# Mutating a minibinder against signal peptidase I

The target is signal peptidase I from *Oceanibaculum pacificum*.

Target sequence: MRVLGTSLEPRIHNGATVDALIGEDCAFRTTKGNILLFVSGAQSIPLAKVVAAEPGDRWSVGADGGIIVNDEPLRNSAGAPYRLTADRSALLRLYQTEYAGVIPEGTYLLMGERPDGSLDSSQLGLVHRKDVIGKIERVHE

Starting binder sequence: MKKYDYPLIRKKDGKFYVDFYNEGQDYDYPEETVEIFSNDSKEISEALEKLAKENGLELEDFIIYNP

Here is the predicted structure of the unmutated complex.
């Protein structure tokens, strides 16, 4: 498959070819750091983002746009902490408050690599397992 | 031989589909939609390869959008 967009750079470059596994069983074999393929509610285009938090994780989002998962600052693959925009922080705080600061069963916090956010959970909310279509297994150069 | 510019994989109500598009098309209105009658990853991989080949495409033509 081919990835179009920059929100997973430098892990996956715009235009890169990837090996993806598509199927119902992909959501049950994921861990933090895996890249999931999913669909957002009303749109058909598959998206790819990194598993930042999984069911049972404690989490919070500060007014400064920082994300804490299990008492540690969430960082992208370059080691940079997130600094979400005000609107994206506010959205995630609604989810945090709704679920008492714990990721619910069957849901994920999925994030891109950009510290200020992308078309990820900071814009779409937490992603339900039913909307997961697959995962990326390998990136080609 | 190439009938479409790119295919997208979609899931709805536990079912998998391939939507085919041409460049510049509204993604809400694919030119054709084909259901994949499986949820198993091995069967889906075979079906995707076959469906791509039938349309003059390769697996690399399947698009993931990542803005």
């Amino acid at each position: 498959m081919r990835v179009l967009g920059t929100s997973l750079e430098p892990r996956i470059h715009n235009g890169a070819t990837v090996d993806a596994l598509i199927g119902e069983d992909c959501a049950f074999r994921t861990t933090k750091g895996n890249i999931l393929l999913f669909v957002s509610g009303a749109q058909s285009i598959p998206l790819a983002k990194v598993v930042a938090a999984e069911p049972g994780d404690r989490w919070s989002v500060g007014a400064d746009g920082g994300i804490i998962v299990n008492d540690e600052p969430l960082r992208n693959s370059a080691g940079a902490p997130y600094r979400l925009t005000a609107d994206r922080s506010a959205l995630l705080r609604l989810y945090q408050t709704e679920y008492a600061g714990v990721i619910p069963e069957g849901t994920y916090l999925l994030m891109g690599e950009r510290p200020d956010g992308s078309l990820d959970s900071s814009q779409l909310g937490l992603v339900h397992r039913k909307d997961v279509i697959g995962k990326i297994e390998r990136v080609h150069e | 031989m190439k009938k479409y510019d790119y295919p997208l994989i979609r899931k709805k109500d536990g079912k998998f589909y391939v939507d085919f598009y041409n460049e510049g098309q509204d993604y809400d209105y694919p030119e054709e939609t084909v259901e994949i009658f499986s949820n198993d990853s091995k069967e889906i991989s075979e079906a995707l390869e076959k469906l791509a080949k039938e349309n003059g495409l390769e697996l690399e033509d399947f698009i993931i959008y990542n803005p």

All structures and binding changes here come from a model's prediction of each variant's interface, not from measurement.

## The binder's sheet and helix

The first step, Y21P, is expected to leave binding unchanged. Binder Y21, on the second strand, only grazes target S44, and proline makes no lasting contact, so there seems little to lose. The starting design remains the current lead, and stays so until a variant improves on it.

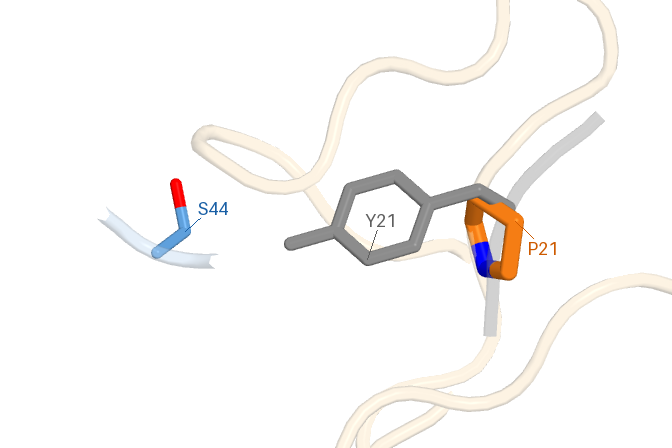
Y21P near target S44, with the old side chain in gray, the new one in orange and target residues in blue. In every panel, a dashed line is a polar contact in that particular model; the text follows the consensus of the predictions, so the two can differ.

S41F is expected to hurt. In the binder's helix, S41 rests against target L21 and hydrogen-bonds to target D25. Phenylalanine keeps the L21 contact but has no hydroxyl to offer the aspartate, which probably explains the loss.

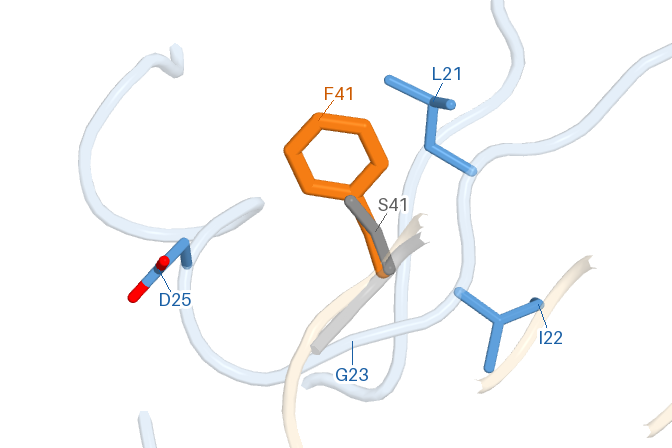
S41F beside target L21, I22, G23 and D25.

Together, I9K/G14L are expected to hurt badly. Binder I9, on the first strand, sits against target M1, I22 and I133, while the loop residue G14 just brushes target E24. The variant cannot be placed reliably, so its contacts are unknown. A charge in that hydrophobic patch could be responsible, as could losing a flexible glycine from the loop.

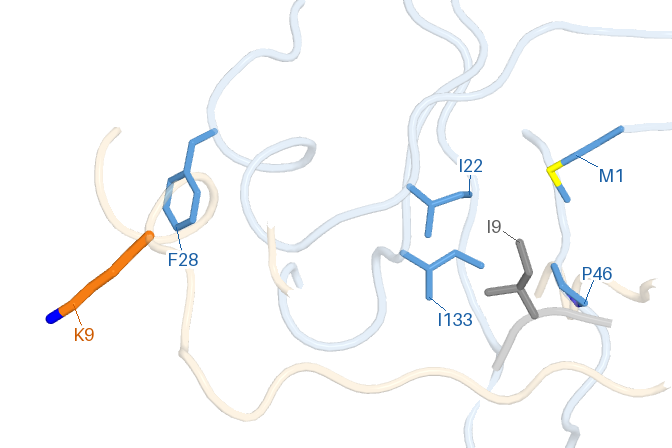
I9K, laid onto the current lead's pose, with target M1, I22, F28, P46 and I133.

I44L makes no real difference to predicted binding. Either side chain reaches from the binder's helix to target I22. A few contacts shift elsewhere, but the site appears to accept both shapes of aliphatic residue.

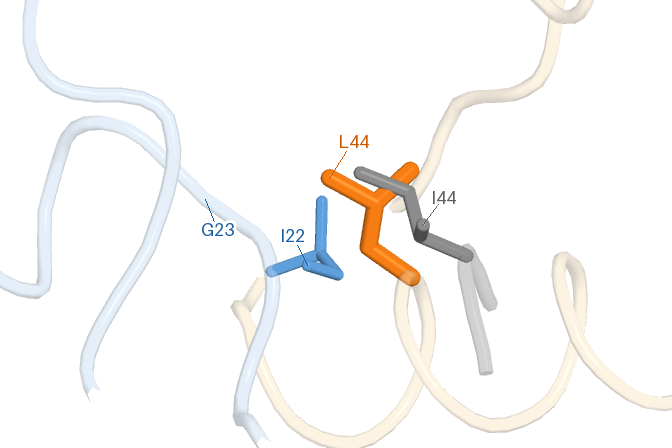
I44L next to target I22 and G23.

I9L is also expected to be neutral. Leucine keeps the binder in touch with target I22 and I133, though it gives up target M1. Retaining hydrophobic bulk may matter more here than the exact branching.

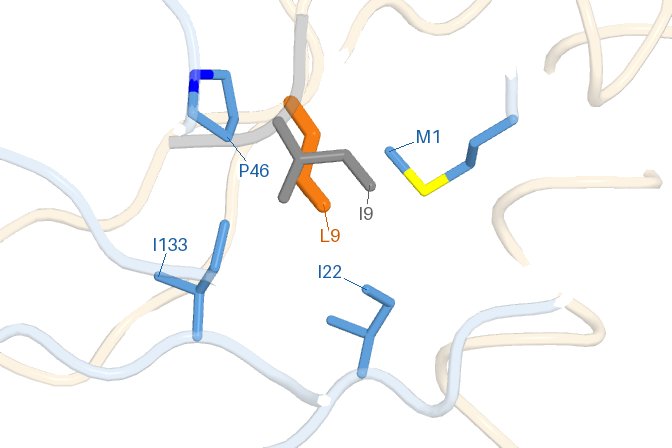
I9L among target M1, I22, P46 and I133.

The pair F16Y/S41R is predicted to hurt. On the binder's second strand, tyrosine preserves the contacts of F16 with target I22, G23 and I133, and adds a hydrogen bond to the I133 backbone. Binder R41 still meets target L21, but loses the bond to target D25 and brings its positive charge near target R29. That makes arginine the likelier cause.

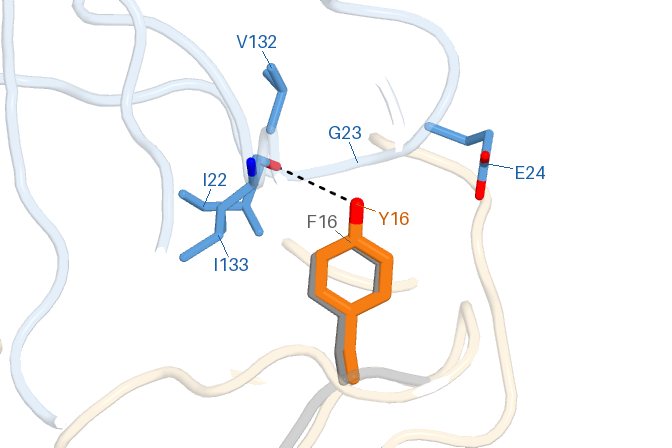
F16Y with target I22, G23, E24, V132 and I133.

With F16Y/N39V, expected binding holds level. The tyrosine hydroxyl now bonds to the backbones of target E24 and I133, without evident benefit. Binder loop position 39 keeps its contact and main-chain bond with target E24, a bond that needs no particular side chain. Tyrosine being tolerated here strengthens the suspicion against S41R.

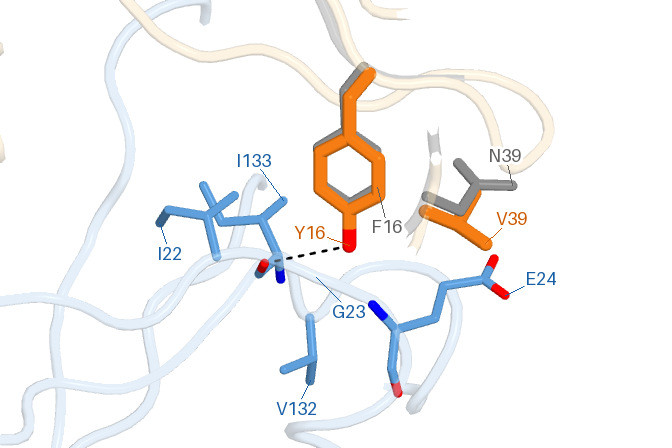
F16Y/N39V near target I22, G23, E24, V132 and I133.

## Around the target's N-terminal strand

I9V/F62M is expected to hurt. The shorter valine only skims target M1, I22 and I133, where isoleucine sat snugly. In the binder loop before the fourth strand, methionine retains the contact of F62 with target M1 and its main-chain bond to target R2. An underfilled patch at position 9 is a plausible cause, though losing the aromatic ring may contribute.

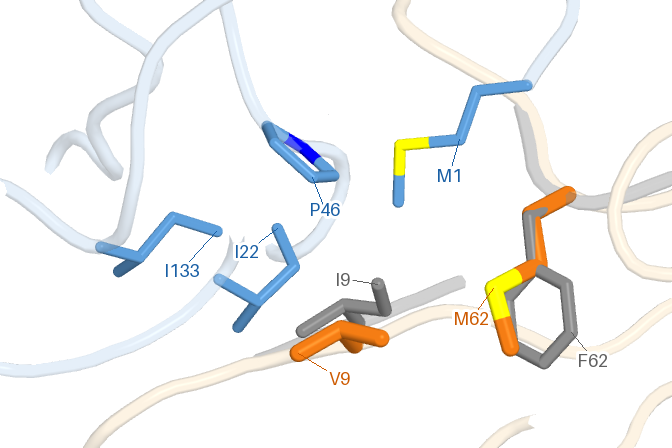
I9V/F62M with target M1, I22, P46 and I133.

G14A/F62N is predicted to hurt severely. The model finds no dependable arrangement for this complex. Polar asparagine would be a poor replacement for phenylalanine against target M1, but binder G14 also changes, as it did in I9K/G14L. The glycine may support the loop's shape, although neither step tests it alone.

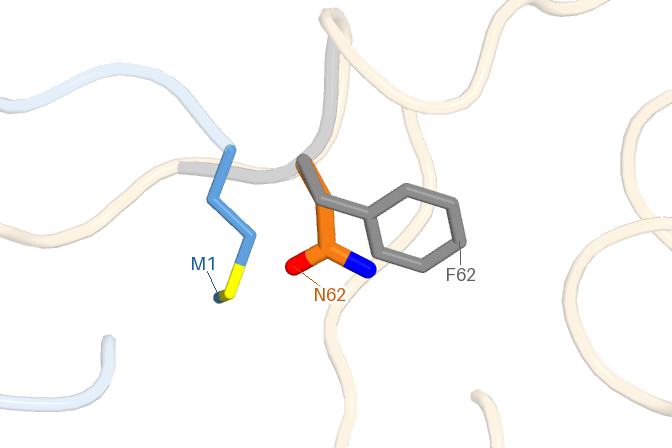
F62N beside target M1.

L59H is expected neither to help nor to hurt. This binder loop position goes from a glancing contact with target M1 to a main-chain hydrogen bond with it, and the backbone of binder Y65 gains a bond to target Q43. Extra modelled hydrogen bonds do not necessarily improve a design.

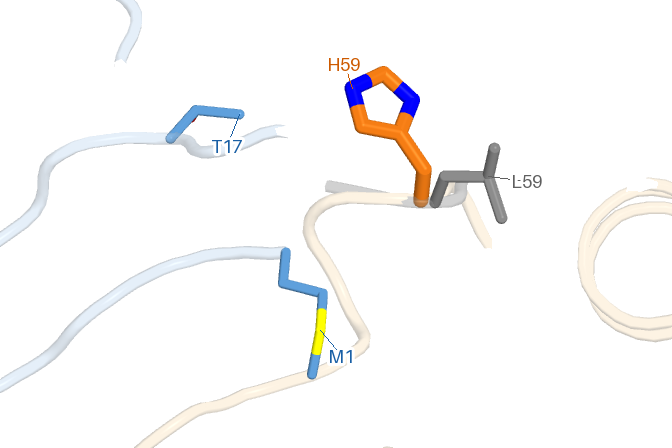
L59H near target M1 and T17.

L59S likewise leaves predicted binding where it was. Serine, like leucine, hardly reaches target M1, while other contacts come and go. Position 59 appears peripheral, and the starting design is still the current lead.

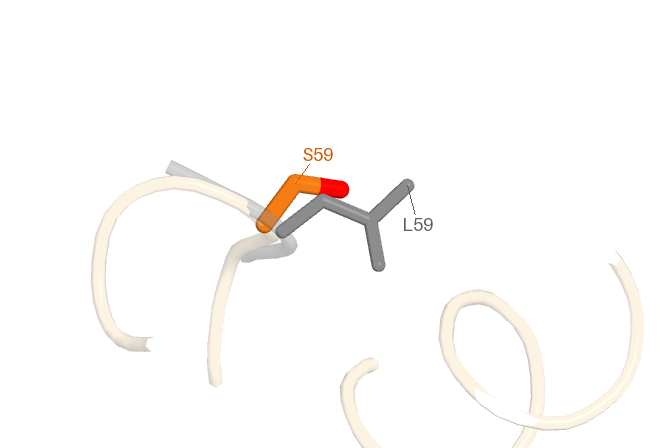
L59S, with no target residue close enough to be drawn.

## The binder's fourth strand and tail

P67I is expected to help a great deal, and becomes the current lead. The binder's terminal residue keeps its contact and main-chain bond with target L119, while another backbone bond switches from target S7 to K49. Nearby, binder Y65 gains a main-chain bond to target A48, although binder L8 and I64 lose some hydrophobic contacts. Removing proline's ring plausibly frees the tail to lie better along the target, with isoleucine still supplying a nonpolar partner for L119.

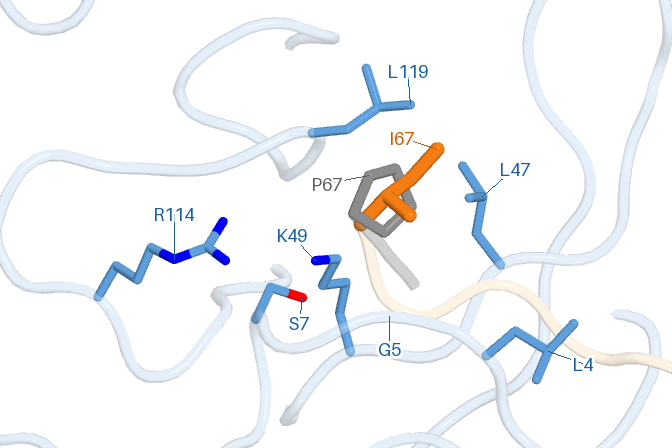
P67I among target S7, L47, K49, R114 and L119.

On this new lead, D28N/I63E has little expected effect. Binder loop position 28 goes from no stable contact to a faint one with target A42. On the fourth strand, glutamate lies against target L4 as isoleucine did, perhaps using its methylene groups while its charge stays exposed. Neither mutation is kept.

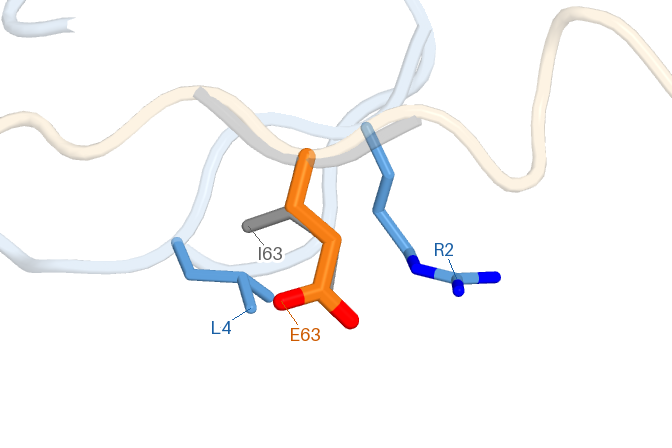
I63E beside target R2 and L4.

N66R is expected to hurt greatly. Binder N66 nestles against target V3, G5 and L8, with main-chain bonds to target L4, T6 and S7. Of these, arginine retains only the L4 bond, and it leans on target L47 instead. Binder Y65 also loses its main-chain bond to target P46. The long, charged side chain probably cannot fit and displaces the tail.

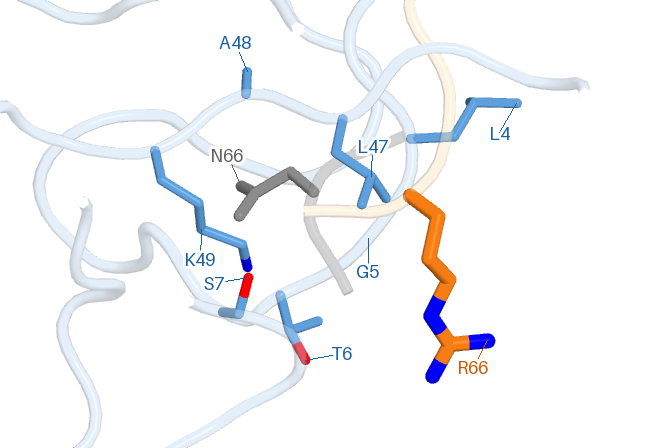
N66R with target L4, G5, T6, S7 and L47.

R10K/N66A is expected to help, and both mutations join P67I in the current lead. On the binder's first strand, R10 only grazes target V39 and S44, whereas lysine settles against S44. Alanine at position 66 gives up contact with target V3 and G5, but keeps target L8 and the main-chain bonds to L4, T6 and S7. A small residue may suit this tight site, which would agree with N66R, but the gain cannot be assigned to either mutation alone.

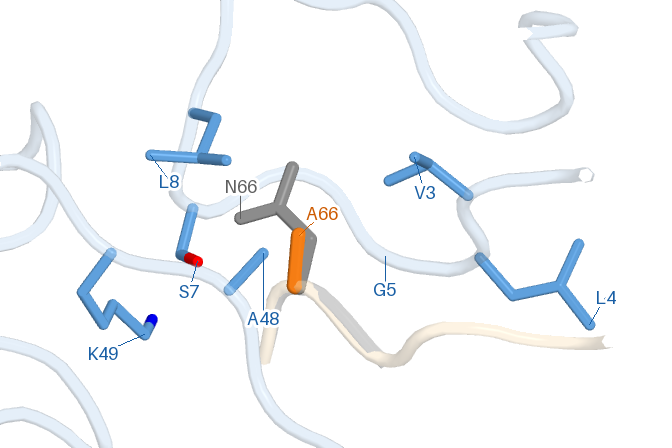
N66A among target V3, L4, G5, S7, L8 and K49.

No appreciable change is expected from I67F, so isoleucine stays. Phenylalanine preserves the backbone bonds to target S7, K49 and L119 and still rests on L119, though no longer on target L47. This position seems to have room for either large hydrophobic residue.

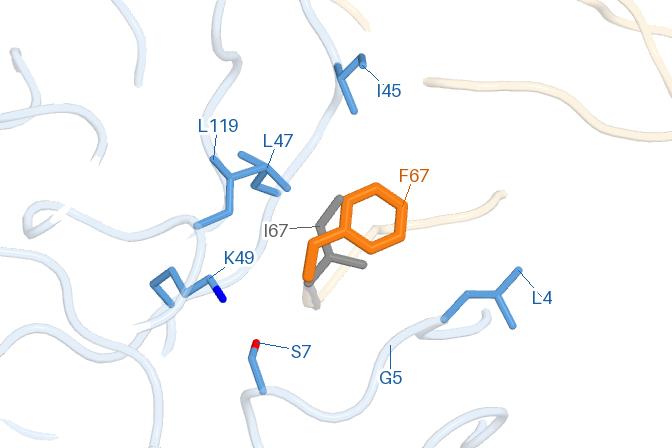
I67F near target S7, L47, K49 and L119.

## The surface around target I22 and E24

L48I/F62M is expected to hurt and is set aside. Binder helix position 48 still touches target I22, and position 62 keeps its links to target M1 and R2, so the direct contacts do not explain the result. Elsewhere, binder I9 trades target M1 for P46, and binder N39 loses its bond to target E24. Both variants containing F62M fare worse, which casts suspicion on it without isolating it.

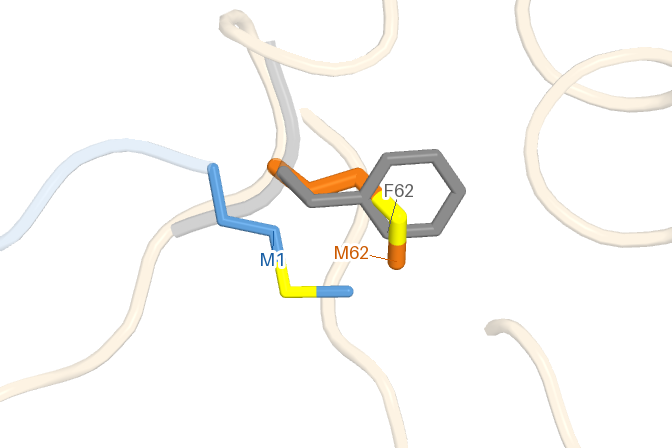
F62M next to target M1.

Combining K11E/L59V is predicted to hurt as well. Binder K11, on the first strand, forms a salt bridge with target E24 and hydrogen-bonds to the backbones of target K130 and V132. Glutamate loses all of these, keeping only the contact with target I133, and binder L48 parts from target I22. Valine at the previously tolerant position 59 remains at the fringe of target M1, so the charge reversal is the likelier cause.

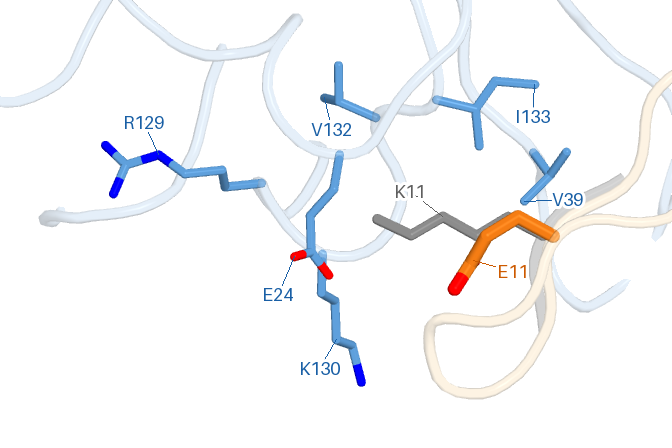
K11E with target E24, K130, V132 and I133.

## The whole interface

The best design carries R10K/N66A/P67I. It is predicted to bind far better than the starting design, and its interface is modelled with confidence.

Final binder sequence: MKKYDYPLIKKKDGKFYVDFYNEGQDYDYPEETVEIFSNDSKEISEALEKLAKENGLELEDFIIYAI

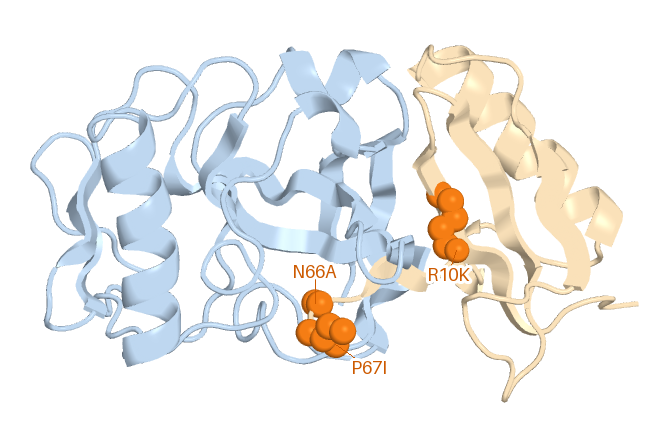
The final complex, with the target in pale blue, the binder in pale orange and side chains that differ from the start as orange spheres.

The predictions favor a binder whose residues 62 to 67 run along the target, making main-chain bonds to target R2, L4, T6, S7, P46, A48 and L119. Binder position 67 does better with isoleucine or phenylalanine than with proline. Position 66 appears to need a compact side chain, alanine in the best design, and arginine there is strongly disfavored.

They also favor hydrophobic cover for target M1, I22 and I133: isoleucine or leucine at binder positions 9 and 44, an aromatic ring at 16, and probably the original L48 and F62. Around that patch, the preferred polar partners are binder K11 for target E24 and binder S41 for target D25. Binder positions 21, 28, 39, 59 and 63 look more permissive.

Bulky replacements for binder S41 are best avoided. On the less certain evidence of paired mutations, so are a charged or smaller residue at position 9, an acid at 11, and the loss of G14 or F62.